# Design review: a minibinder for a bacterial DUF4258 domain-containing protein

The target is a bacterial DUF4258 domain-containing protein.

Target sequence: MPLGKQLKQFRVTIAADNIVAECWRKKFLSRIKQIQALVRNGLYYLTEHADEEAVTDGFDIYDVEQGILTGNIRKIWPKEGKYEVVGSALDGRRIGIVCRLTPGGKVRVITVYEDKPK

Starting binder sequence: MLIQIHFDNGSILSLEEKEDGTVTVSAEYSQPALKRMFDRIVRRTKNQVGELEFDFGKSMSRSEQIAAKAEQYTDIMINAIQKVVEEDEAAQ

Backbone model:
């Protein structure tokens, strides 16, 4: 019996305050997976500011792409619809990327920087 | 808040955020053979939740904050399941 196959079908319940939870289907893409899918299909762009920041830290567009495709969401600004994704650049440095999903179905990269330890 | 993922085989992955902000993650698996996979799912979920930060700004209501947290915690749980399943399938 394939153990992994048993975990592909599920539903979600959420109980918070007085609200009974929604059921979510197994085909729901997580937000990070949604962002990565758009990036993989070339449906993303950098603002001029983000591009300038990337150059300042020695990153090009391929480093940004790799960072998103390898990354996880570390910070969320729910009111603004912004996500900070942290991943690995092509040279192995950690890269931080702040982005939004546009109404037109693209990922807009707003900020790019090297993610350094404090 | 309490988030539960109910697998078709009867297993349950649970995440609870208590009033003091403490988050606990646990699993009830339907057969002993699933223990190792669920241990990995729980560990991944705990690690990602521990790294997660929210910036709600100045005027986000309590109900909006709960909804945003629920969305992201659920996202983390589903991603952890998918990642462990992918790793298990790659080892076949």
């Amino acid at each position: 019996m394939p153990l992994g196959k048993q975990l592909k079908q599920f539903r979600v319940t959420i109980a918070a305050d007085n609200i009974v939870a929604e059921c979510w289907r197994k085909k729901f893409l997580s937000r990070i997976k949604q962002i990565q899918a758009l990036v993989r299909n070339g449906l993303y762009y950098l603002t001029e500011h983000a591009d300038e920041e990337a150059v300042t830290d020695g990153f090009d567009i391929y480093d940004v792409e790799q960072g998103i495709l390898t990354g996880n969401i570390r910070k969320i600004w729910p009111k603004e619809g912004k996500y900070e994704v942290v991943g690995s650049a092509l040279d192995g440095r950690r890269i931080g990327i702040v982005c939004r999903l546009t109404p037109g179905g693209k990922v807009r990269v707003i900020t790019v920087y090297e993610d350094k330890p404090k | 808040m309490l988030i539960q993922i109910h697998f078709d085989n009867g297993s349950i992955l649970s995440l609870e955020e208590k009033e003091d902000g403490t988050v606990t993650v646990s699993a009830e698996y339907s057969q002993p053979a699933l223990k190792r996979m669920f241990d990995r799912i729980v560990r991944r979920t705990k690690n990602q939740v521990g790294e997660l930060e929210f910036d709600f700004g100045k005027s986000m209501s309590r109900s909006e904050q709960i909804a945003a947290k629920a969305e992201q915690y659920t996202d983390i749980m589903i991603n952890a399941i998918q990642k462990v399943v992918e790793e298990d399938e790659a080892a076949q």

All structures and binding outcomes described here come from computation, not from measurement.

## 1. Candidate Q4N/Q82E

With Q4N/Q82E, computed binding goes up. In binder helix 2, Q82 only grazes target F28 and K33, whereas E82 rests against K33, plausibly drawn by its positive charge. In strand 1, N4 keeps the backbone hydrogen bond to target T13. Neither replacement is tested alone, and both enter the template, the best design so far.

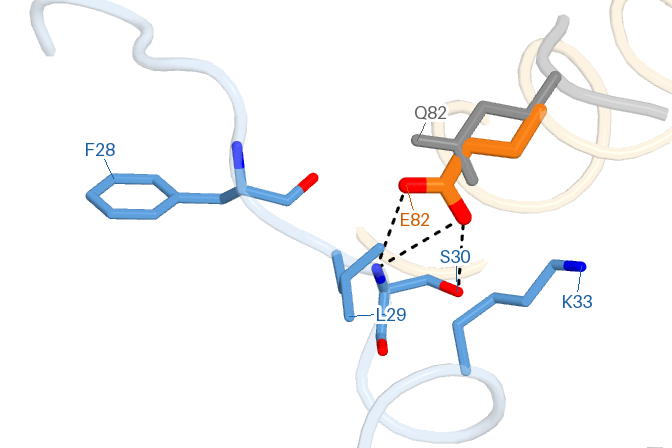
Q82E near target F28, L29, S30 and K33, with the old side chain gray, the new one orange and target residues blue. Here and below, any dashes link polar atoms that lie close in one sampled model; the description keeps to bonds found in a majority of the models.

## 2. Candidate F7N/E89D

F7N/E89D weakens the modelled interaction, so the template stays. In strand 1, binder F7 lies against target L7 and F10; the polar N7 touches L7 and hydrogen-bonds to its backbone but loses F10. Shortening binder E89 to aspartate breaks the salt bridge with target K8. Lost hydrophobic contact and shorter reach may both contribute.

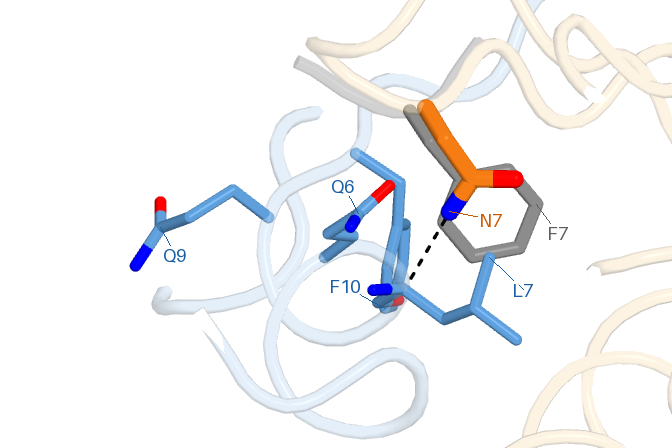
F7N beside target Q6, L7, Q9 and F10.

## 3. Candidate I5L/D55R/I78M

Computed binding goes down for I5L/D55R/I78M, which is set aside. In strand 4, R55 gives up the aspartate's hydrogen bond to target W77 and brings a positive charge close to target K75, probably a repulsive pairing. Binder L5 and M78 preserve their predecessors' contacts, and M78 adds target S30. Elsewhere, binder D8 loses its backbone pairing with target Q9.

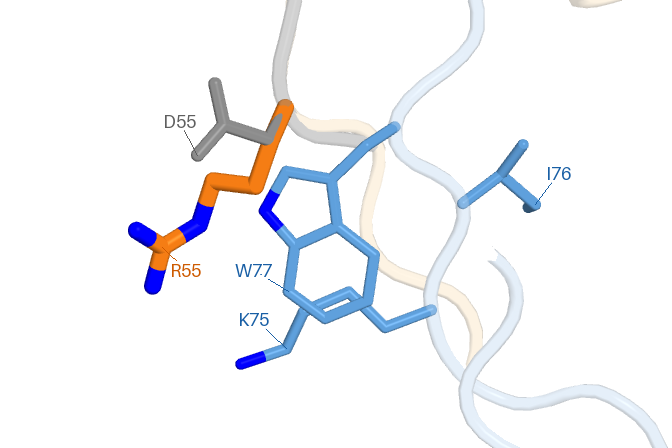
D55R with target K75, I76 and W77.

## 4. Candidate D55Y/N79Y

The modelled interaction gets much weaker with D55Y/N79Y, and neither replacement is kept. In the template, binder D55 hydrogen-bonds to target I76 and W77, while N79 in helix 2 sits against target I32. Tyrosine may be too bulky at either site, but the candidate cannot be placed reliably on the target, so no new contacts can confirm this.

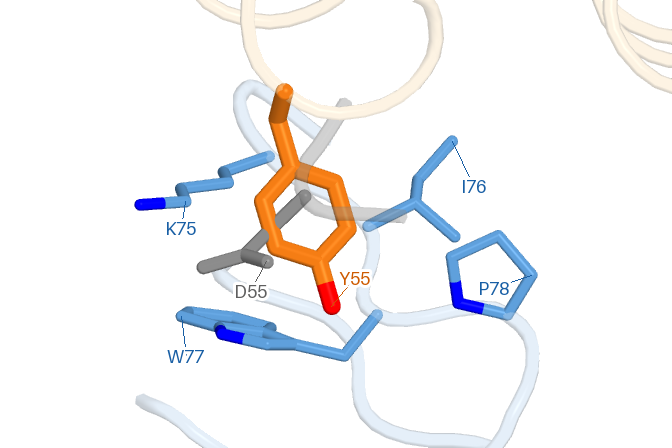
D55Y laid onto the template's pose, near target K75, I76, W77 and P78.

## 5. Candidate K69Q

K69Q strengthens the modelled interaction and joins the template. Neither lysine nor glutamine at this helix 2 position makes a lasting contact with the target. The replacement removes a positive charge from the binder, but the contacts do not explain the gain.

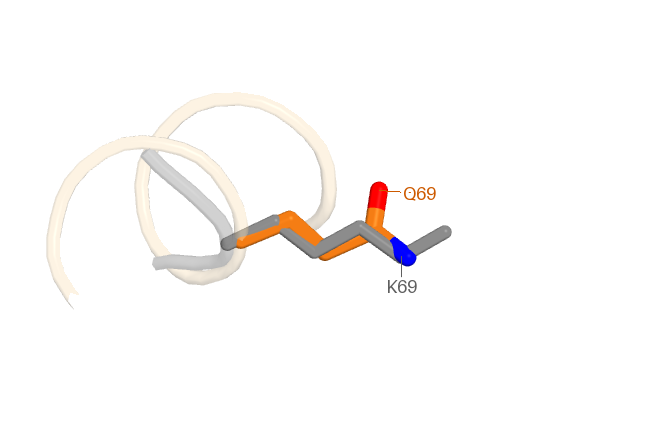
K69Q, with no target residue close enough to be drawn.

## 6. Candidate Q48F/E51K/D55N

Q48F/E51K/D55N sends computed binding sharply down and is dropped. In helix 1, F48 makes fuller contact with target N72, and K51 brushes target R74 as the glutamate did. Binder N55 keeps its backbone pairing with target I76 but loses the hydrogen bond to W77. Removing acids and adding a lysine near target R74 and K75 may be unfavorable, although the individual effects cannot be separated.

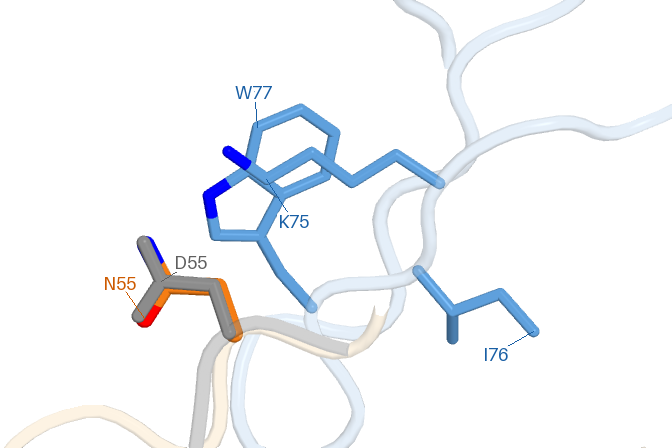
D55N alongside target K75, I76 and W77.

## 7. Candidate F38M/E82S

For F38M/E82S, the modelled interaction is far weaker, and the template stands. Binder E82 by now hydrogen-bonds to both the backbone and side chain of target S30; S82, apparently too short, makes no steady contact. Binder N79 also lets go of S30. In helix 1, M38 still meets target L7, so the visible losses cluster around position 82, though M38 may share the responsibility.

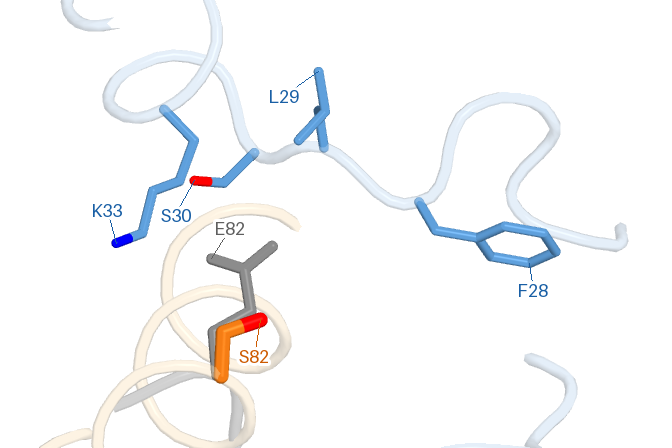
E82S near target F28, L29, S30 and K33.

## 8. Candidate F7L/A33L

Computed binding falls steeply with F7L/A33L, which is not retained. Leucine at binder position 7 holds target F10 but no longer reaches target L7, suggesting that the aromatic ring spans this patch better. In helix 1, L33 loses the alanine's contact with target L3 despite being larger. Binder H6 also loses its hydrogen bond and packing with target T13.

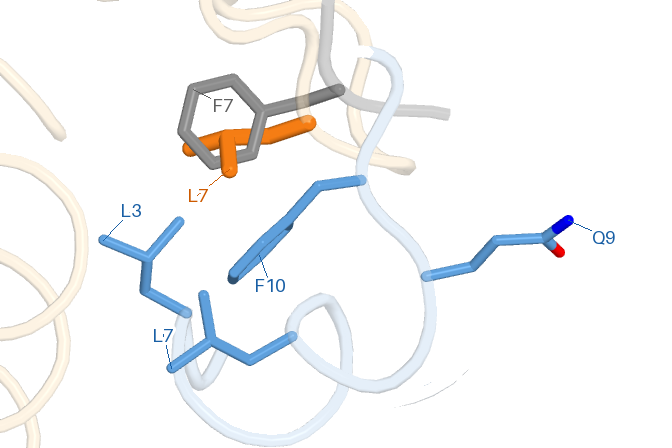
Binder F7L among target L3, L7, Q9 and F10.

## 9. Candidate D8W/N9G/T74W

D8W/N9G/T74W makes the modelled interaction much weaker and is discarded. In the loop after strand 1, W8 keeps the backbone pairing with target Q9, but G9 has no side chain to hydrogen-bond with target Q6. In helix 2, W74 retains target V12 and adds C23. A looser loop or crowding by either tryptophan could account for the decline.

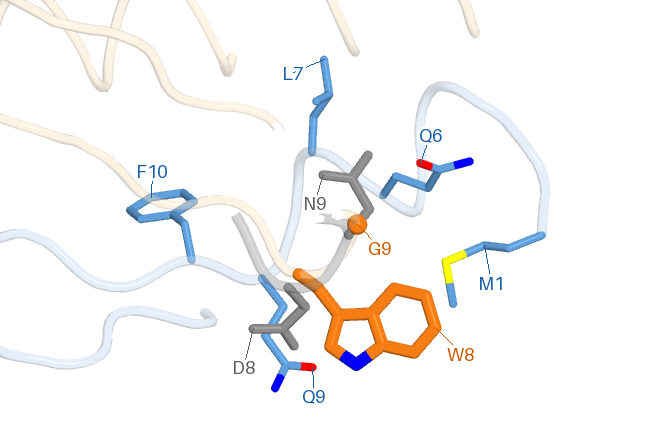
D8W and N9G near target Q6, L7, Q9 and F10.

## 10. Candidate E51G/K83E/D88H

With E51G/K83E/D88H, computed binding rises, and all three replacements pass into the template. In helix 2, K83 has no steady partner, whereas E83 forms a salt bridge with target K33. Binder H88 settles against target L3, where D88 only skimmed G4. Position 51 remains at the fringe of target R74. The new helix 2 contacts are a plausible source of the gain, but none of the replacements is isolated.

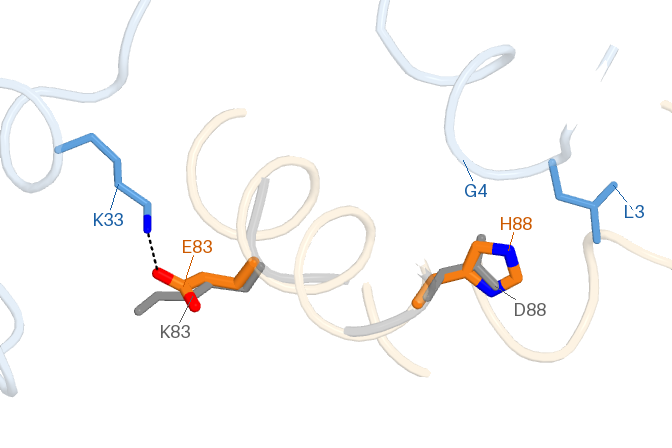
D88H and K83E with target L3, G4 and K33.

## 11. Candidate E28R

The modelled interaction gets weaker with E28R, so the template keeps its glutamate. Neither side chain at this strand 3 position engages the target steadily. Elsewhere, binder I78 loses target F28 while D55 gains a salt bridge with target K75. These mixed, indirect changes offer no clear explanation.

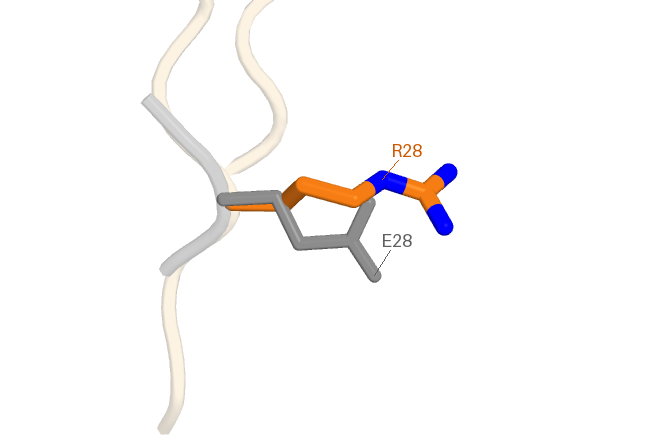
E28R, with no target residue within drawing range.

## 12. Candidate A70F/Q72Y

A70F/Q72Y brings computed binding far down and is left out. Both helix 2 rings add contacts: F70 lies against target V12, I14 and C23, where alanine only grazed I14, and Y72 extends beyond target I76 to P78 and Y83, hydrogen-bonding to the latter. Farther along, however, binder I81, E83 and V85 lose contacts with target F10, K33 and K8, respectively. Added bulk may disturb the seating of the rest of the helix.

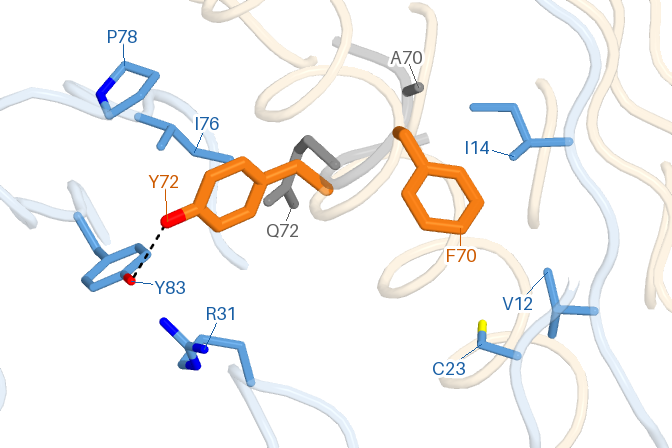
Q72Y and A70F amid target V12, I14, C23, I76, P78 and Y83.

## 13. Candidate L52N/E53I/F54H

The modelled interaction weakens greatly under L52N/E53I/F54H, leaving the template unchanged. Binder L52 and F54 flank target I76, while E53 pairs with the backbone of target R74 and I76 and forms a salt bridge with K75. None of the new residues holds a steady contact, binder D55 loses its hydrogen bonds, and the binder shifts on the target. Strand 4 and the adjoining loop therefore appear to anchor the pose.

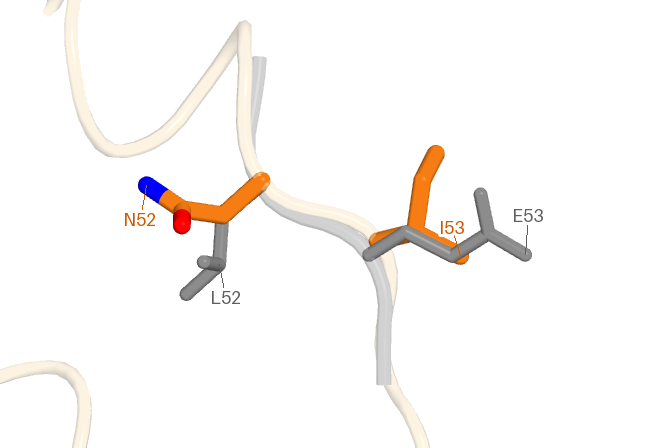
E53I and L52N, with the old binder laid onto the new pose and no target residue near enough to draw.

## 14. Candidate F38W

F38W alone lowers computed binding substantially and is not adopted. Tryptophan still touches target L7 from helix 1, but in strand 1, binder I5 loses target V12 and H6 loses T13. New contacts from binder R62 and E89 do not compensate. The larger ring may fit poorly enough to displace the strand.

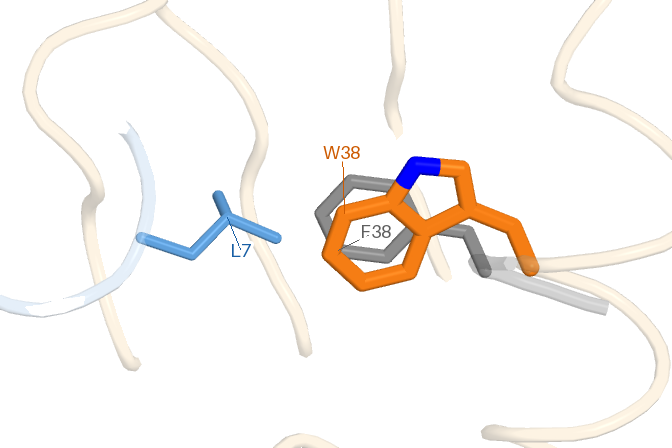
F38W next to target L7.

## 15. Candidate V85M

With V85M, the modelled interaction becomes far weaker, and valine stays in the template. From helix 2, V85 nestles against target G4, L7 and K8. Methionine loses G4, and binder I81 parts from target F10. A compact, branched side chain probably suits the close approach to glycine better than a long, flexible one.

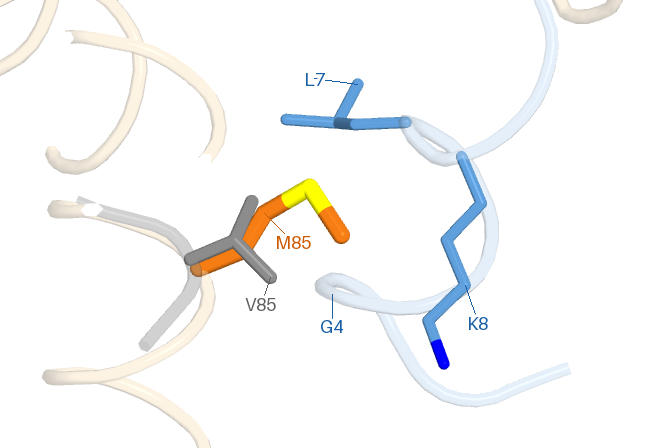
V85M facing target G4, L7 and K8.

## 16. Candidate M60Y

Computed binding drops a long way with M60Y, which is not carried forward. In the loop before helix 2, binder M60 leans on target P78, whereas tyrosine finds no stable partner. Binder D55 gains a salt bridge with target K75, without rescuing the candidate. Flexible methionine may adapt to the proline surface in a way that a rigid ring cannot.

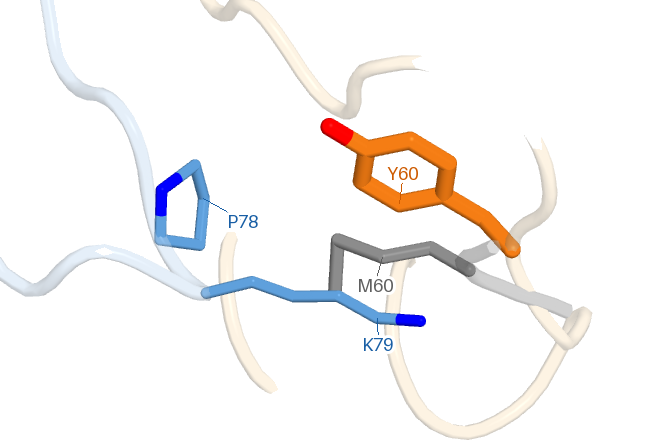
M60Y near target P78 and K79.

## The resulting design

The best design is candidate 10, carrying Q4N/E51G/K69Q/Q82E/K83E/D88H. Its modelled interaction is much stronger than that of the starting binder, and its interface is predicted with confidence.

Final binder sequence: MLINIHFDNGSILSLEEKEDGTVTVSAEYSQPALKRMFDRIVRRTKNQVGGLEFDFGKSMSRSEQIAAQAEQYTDIMINAIEEVVEEHEAAQ

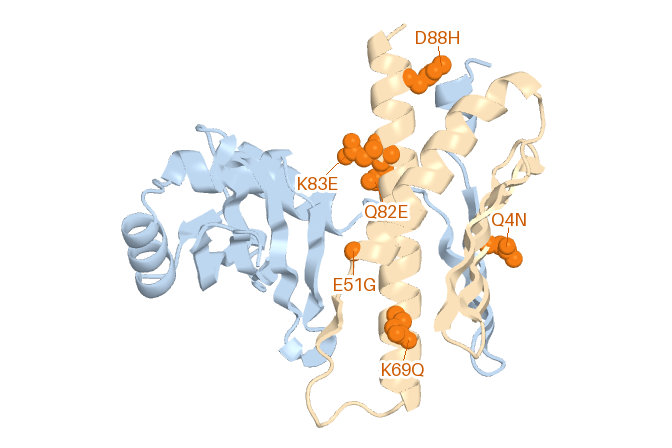
The whole final complex, with the target pale blue, the binder pale orange and side chains that differ from the start as orange spheres.

## What this target wants from a binder

The predictions favor backbone pairing along two target strands. Binder L2, N4, H6 and D8 pair with target A15, T13, R11 and Q9, while binder E53 and D55 pair with the target's R74 to I76 stretch. That second site favors hydrophobic side chains at binder 52 and 54 and acids at 53 and 55. Every candidate replacing D55 has lower computed binding, although each carries other replacements too.

Hydrophobic contacts seem to depend on shape. The models favor phenylalanine at binder 7 against target L7 and F10, phenylalanine at 38 against target L7, compact valine at 85 beside target G4, and methionine at 60 on target P78. Single replacements support the last three.

Around target S30 and K33, the predictions favor a polar, acidic face on helix 2: binder N79 and E82 supply hydrogen bonds, and E83 and E86 supply salt bridges. Away from the contacts, they prefer glutamine to lysine at binder 69 and glutamate to arginine at 28, consistent with a preference for less positive charge.

The predictions argue against adding basic residues, shortening the glutamates at binder 82 and 89, or crowding positions 70, 72 and 74 with large rings, although most of that evidence comes from combined replacements. They favor keeping the strand pairings and helix 2 seated together over gaining extra contact at any one spot.